The starting design was a 63-residue minibinder, modelled with a helix and three strands against its target, a SnoaL-like domain-containing protein from Streptosporangiaceae. All structures and binding effects here came from computation, not measurement.

Target sequence: MPDVVDRLVDAMNAHDLDAVMRCYRPDAVLVGPEMESADPEEIASYFLQMWQGFPDLHVTLWEKLADGDSVAVELLATGTNTGPYLVVGGDVLEATGRIVHTRCSWFFTVADGLVASHRAYYDQLQIYAQLGLRLPLSFDPS

Starting binder: YKGLAKRELQRLKNKYEPKGGTVELVHVLEKKETVVFFFYVVRKNGRSFAIIIPKKKTDPDFN

Computed backbone of the complex, before any changes:
């Protein structure tokens, strides 16, 4: 059988939420730039948000390293923004038609053949620049 | 499906408001005439994230 990380990538490319969620333990933790969650509804929404914003979302696995229960991958996520996408601050960006290519690093721990933890690292500024958004620079001295 | 959207909004408020969060319905997307997606934004501690609830039109609680 393919290992769980390979199954997760396949499920993401199939846009199959049930298959994605079956790769995670019920108590799995997902950590990304905007969230840290052990809540399956929040984890499912993480994937649903990407697919709704980018209905053609595709991830290409570049590198995969495994040592014991730890797995690290490097991947490229690509998609066309033809649907609504949530951006920082809670605003919904309506479809821009722009293409995104985003390099990502994912770190997993695996327990009983399922993902126990998933830490995702990617450059949000790169995504926003590709979508045509500009970030005003200001300090909040509070 | 406005009733469904309001019931889910109240459920999410019950989940997040005790944790100091706020919840708002920000978008509704109908796909393939068979599934509706409700987009809620949860804001908490200066951060925001989406909760997306897919509902099939055949689901018993759709209305």

The binder's helix presented R11, K15 and Y16 to an acidic patch formed by target D39, E41 and E42. Its third strand ran along the target helix carrying S45, L48 and Q49, while the other strands reached target Q52, P84, G90 and V92. Each trial made one substitution in the best design so far, called the baseline.

The first trial, R7Y, replaced a helix arginine that had no lasting contact with the target. Predicted affinity stayed flat. The tyrosine found no partner either, and although contacts shifted elsewhere, the position seemed to contribute little directly.

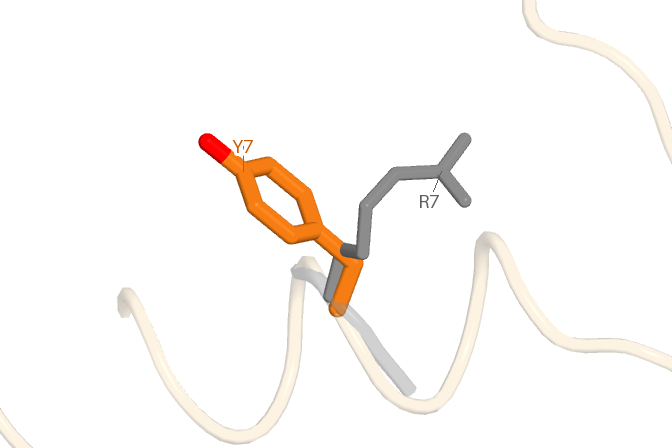
Binder R7Y has no target residue close enough to draw; close-ups show old side chains gray, new ones orange and target residues blue. Here and below, any dashes link polar atoms that lie close in one sampled model; a bond that most other predictions lack is treated as absent in the text.

L29M changed a first-strand leucine that rested on target P84. In the prediction, this was a neutral change. Methionine kept P84 and also reached target Q52, so an added contact did not necessarily bring a benefit.

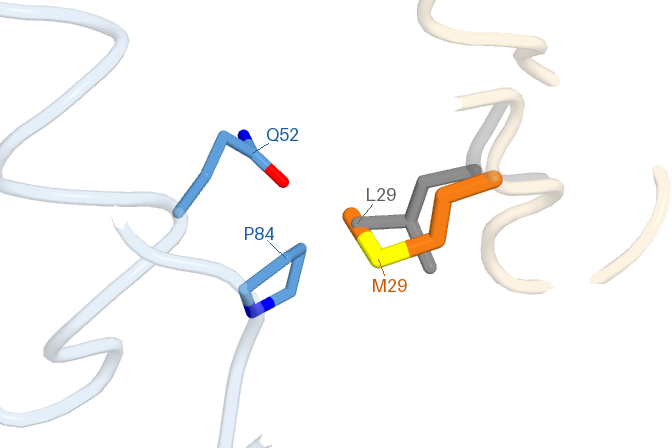
Binder L29M is shown with target Q52 and P84.

R11K altered the helix arginine that formed a salt bridge with target E41. The variant was predicted to bind far more loosely. Lysine kept the charge but made no stable contact, suggesting that the bridge needed arginine's reach and broad guanidinium group.

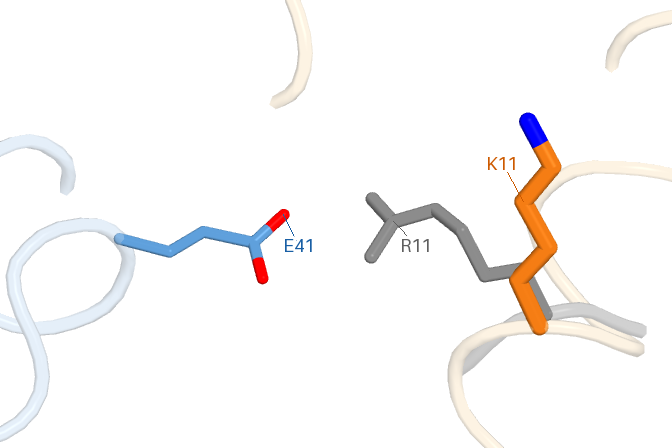
Binder R11K is shown with target E41.

R11N put asparagine in place of that same bridging arginine. The computed result was a steep decline from the baseline. The short, neutral side chain did not engage the target, and binder P54 also left target L48. Losing the E41 bridge was the likely cost of both substitutions.

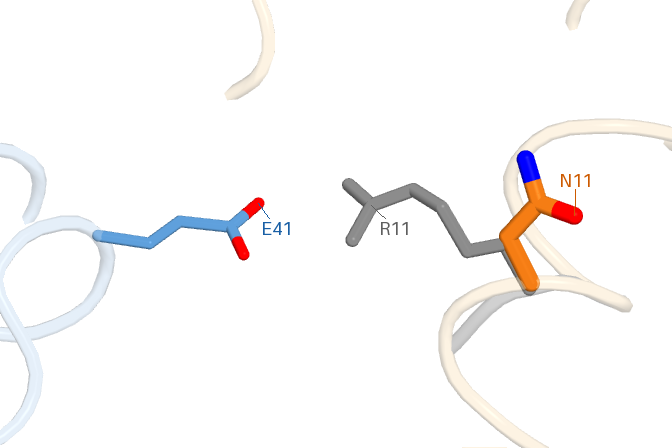
Binder R11N is shown with target E41.

I52Q changed a third-strand isoleucine that lay against target L48 and Q49 and hydrogen-bonded through its backbone to target S45. With glutamine there, predicted affinity fell sharply. The S45 bond and L48 contact survived, and a hydrogen bond to the L48 backbone appeared, but packing on Q49 vanished. A polar group was probably a poor exchange for isoleucine's hydrophobic fit.

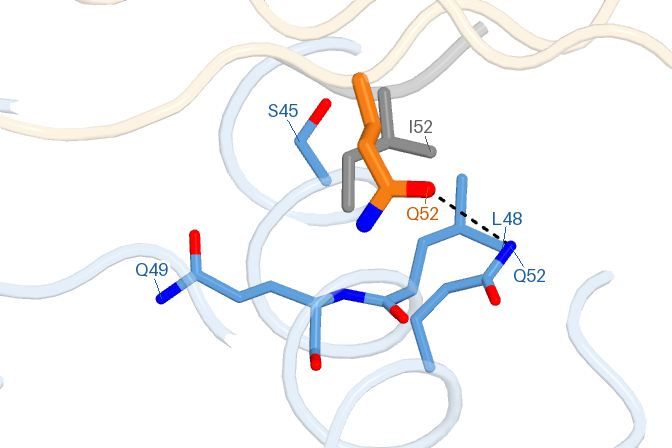
Binder I52Q is shown with target S45, L48, Q49 and Q52.

K31E reversed the charge of a loop lysine that hydrogen-bonded to target Q52. Modelled affinity remained level. Glutamate only grazed Q52, which suggested that the original bond was worth little.

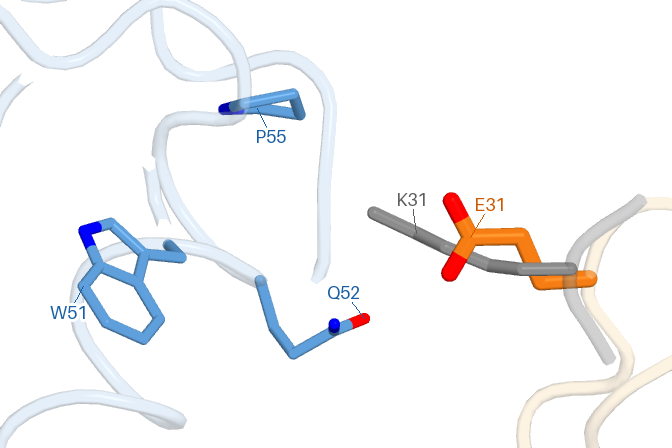
Binder K31E is shown with target W51, Q52 and P55.

L12P replaced a helix leucine that only brushed target E41. It was a predicted setback. Proline made no lasting contact, and binder K31 and F39 both let go of target Q52. Because proline lacks the backbone NH that a helix uses for hydrogen bonding, it may have disturbed the support for neighbouring R11.

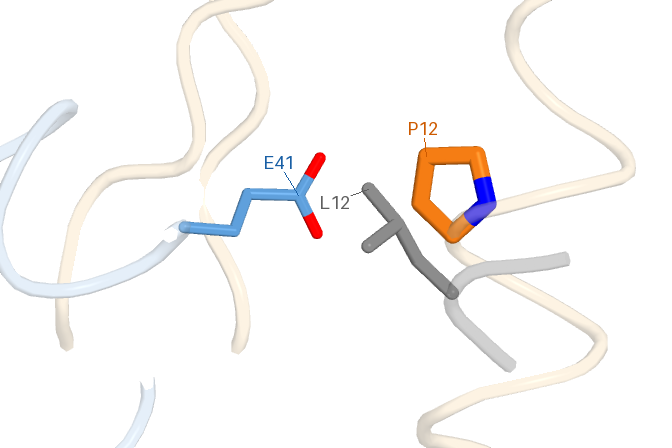
Binder L12P is shown with target E41.

F39Y added a hydroxyl to a second-strand phenylalanine lying against target Q52 and P84. The variant was expected to bind much as before. Tyrosine kept both contacts, so the ring apparently did the same job.

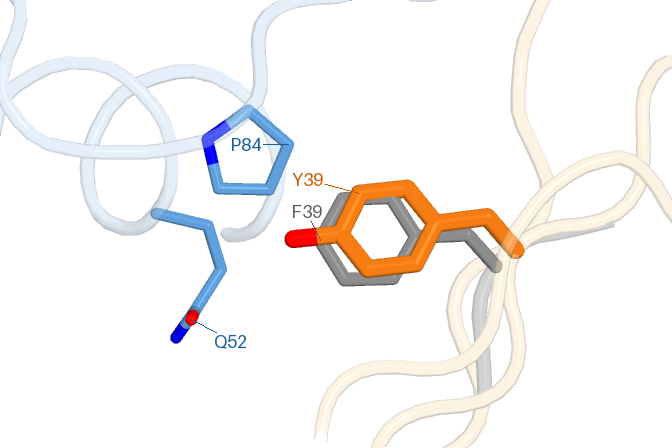
Binder F39Y is shown with target Q52 and P84.

L29T returned to the leucine resting on target P84. The prediction showed an improvement, and this variant became the baseline. Threonine itself only skimmed target Q52 and P84, but binder H27 gained a hydrogen bond to target E94, and binder F39 exchanged Q52 for target L86 and V92. A small, beta-branched residue may have suited the strand and let its neighbours settle, although its own contacts did not explain the gain.

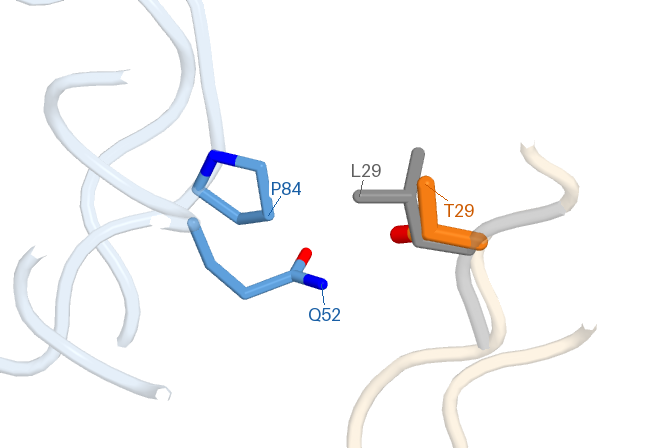
Binder L29T is shown with target Q52 and P84.

L12K placed a positive charge where the helix leucine had brushed target E41. With lysine in place, predicted affinity fell. It formed a salt bridge with E41, but binder R11 lost its own, so one bridge apparently displaced a more useful one. Given the proline result, leucine may also have helped hold the helix in position.

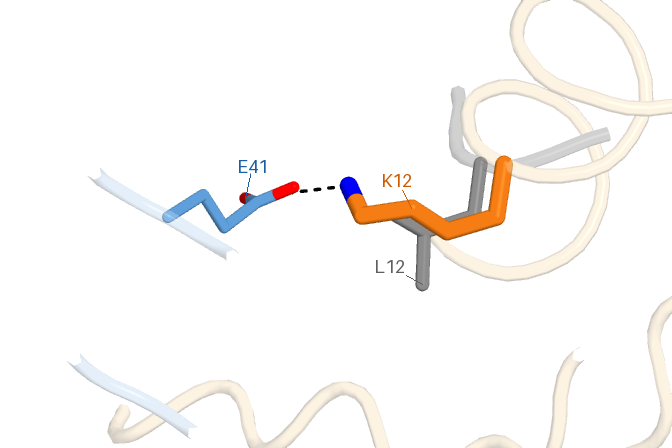
Binder L12K is shown with target E41.

H27Y replaced the first-strand histidine that lay on target P84 and now hydrogen-bonded to target E94. Computed affinity came out flat. Tyrosine retained the P84 packing without the hydrogen bond, suggesting that the bond was dispensable.

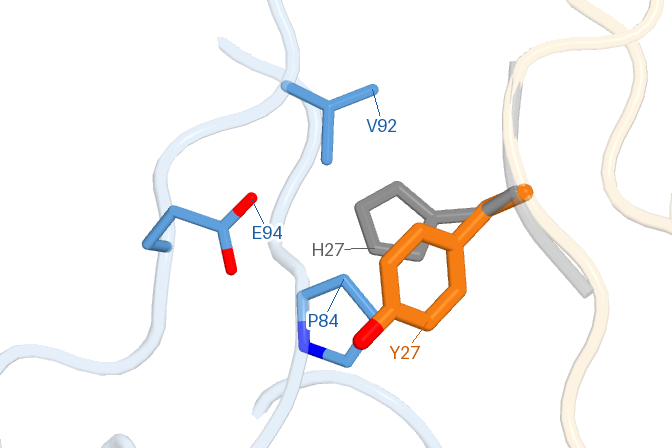
Binder H27Y is shown with target P84, V92 and E94.

F49V shrank a third-strand phenylalanine that sat against target M35 and E42. This was a predicted improvement and became the new baseline. Valine kept only E42, and the binder shifted its pose: its V36 met target Q52 and its F38 met target Q52 and P84, while its F37 and V26 lost their packing. Removing the bulky ring plausibly let the sheet seat better.

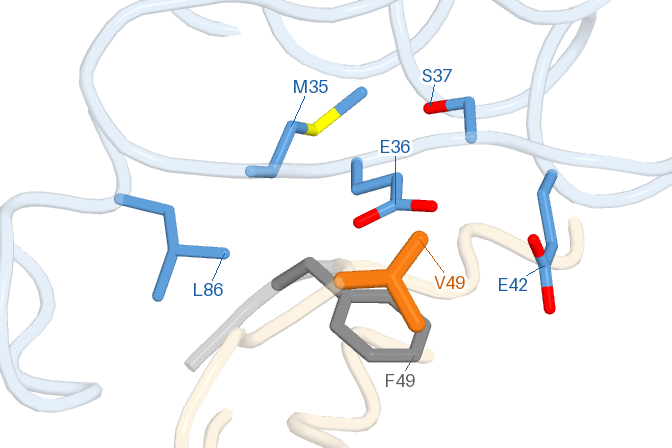
Binder F49V is shown with target M35, E36, S37, E42 and L86.

S48G changed a third-strand serine that, in the new pose, hydrogen-bonded to the backbones of target E34 and E36. The variant was predicted to bind about as tightly as the baseline. Glycine made only glancing contact with target E34, M35 and E36, but binder F38 and A50 gained packing on target L86, perhaps offsetting the loss.

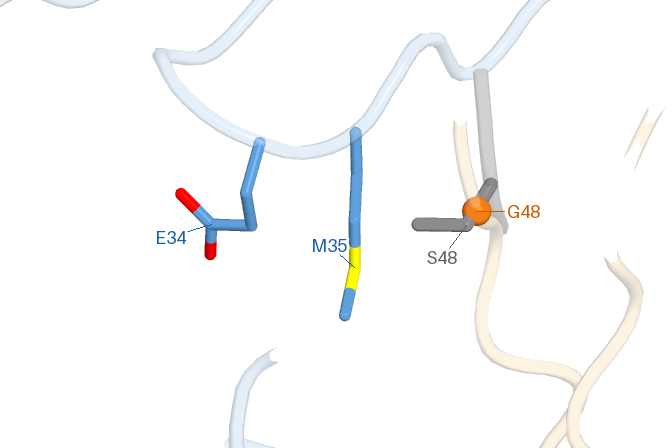
Binder S48G is shown with target E34 and M35.

V36L lengthened the second-strand valine that had come to rest on target Q52. The model showed a large decline from the baseline. Leucine still touched Q52, but binder F38 lost that contact, binder Y40 lost its hydrogen bond to the target G89 backbone, and binder P54 left target L48. The larger side chain probably pushed the sheet out of place.

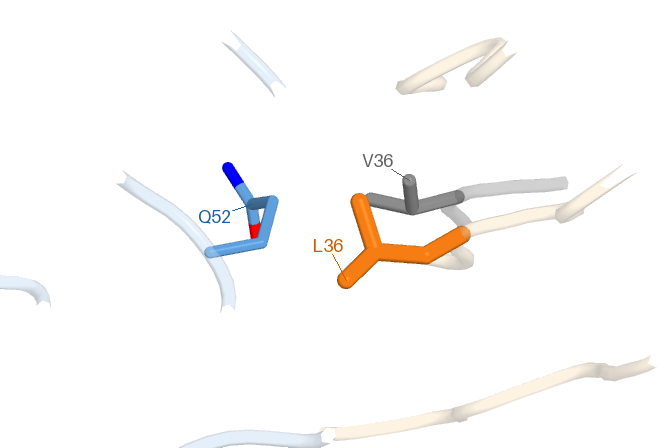
Binder V36L is shown with target Q52.

I52P replaced the isoleucine that packed against target S45, L48 and Q49 and bonded to S45 through its backbone. With proline there, predicted affinity dropped steeply. Its packing remained, but the S45 hydrogen bond disappeared, as did the backbone pairing of binder S48 with target E36. Together with the glutamine result, this suggested that the position needed both hydrophobic bulk and an ordinary strand backbone.

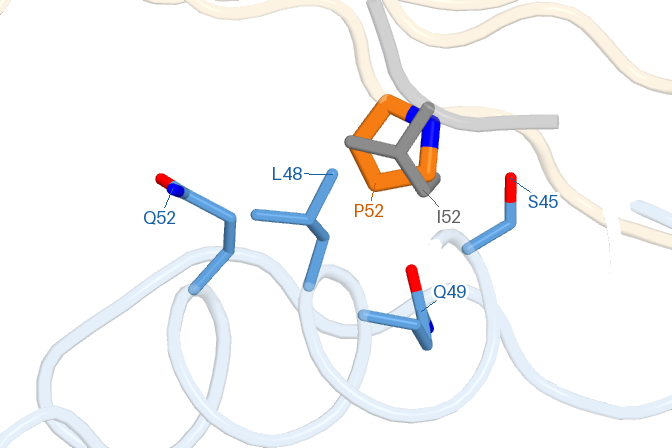
Binder I52P is shown with target S45, L48, Q49 and Q52.

V49L enlarged the third-strand valine lying against target E42. Predicted affinity was essentially unchanged. Leucine kept that contact, so the site seemed to accept either aliphatic residue, both smaller than the original phenylalanine.

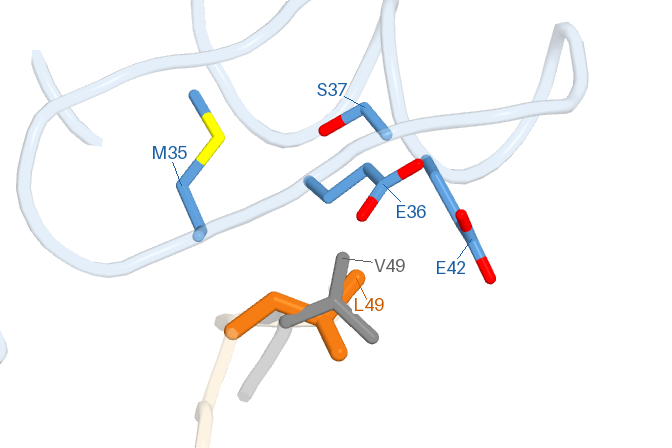
Binder V49L is shown with target M35, E36, S37 and E42.

The best design carried L29T and F49V. It was predicted to bind far better than the starting design, with a confidently modelled interface.

Final binder: YKGLAKRELQRLKNKYEPKGGTVELVHVTEKKETVVFFFYVVRKNGRSVAIIIPKKKTDPDFN

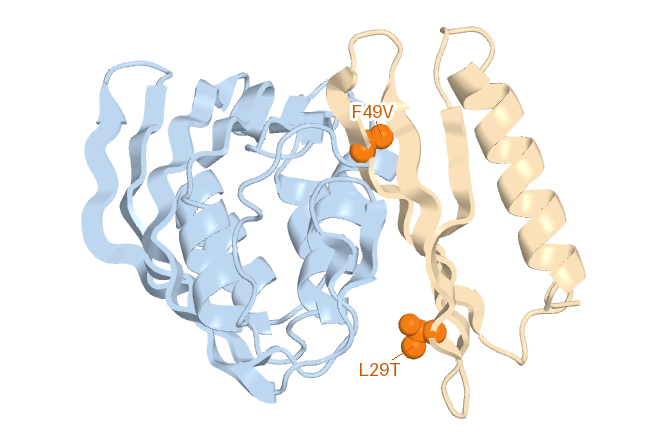
The final complex shows the target in pale blue, the binder in pale orange and the substituted side chains as orange spheres.

For this target, the predictions favored a basic helix face against the acidic patch, above all arginine at binder position 11 for target E41, with leucine beside it at 12. They also favored isoleucine at binder 52, packing on target L48 and Q49 with its backbone bonded to S45. Modest side chains suited the binder's sheet: threonine at 29, valine at 36 against target Q52, and valine or leucine at 49 against target E42.

Other contacts in the final model went untested by substitution. Binder K15 bridged target D39 and E41, binder Y16 and R43 engaged target E42, binder R47 bridged target E36, and the rings of binder F38 and Y40 covered target P84 and G89, respectively. Binder positions 7, 27, 31, 39 and 48 tolerated the substitutions tried. The predictions argued against replacing binder R11 even with lysine, adding a competing charge at 12, putting proline at 12 or 52, making 52 polar, or adding bulk at 36.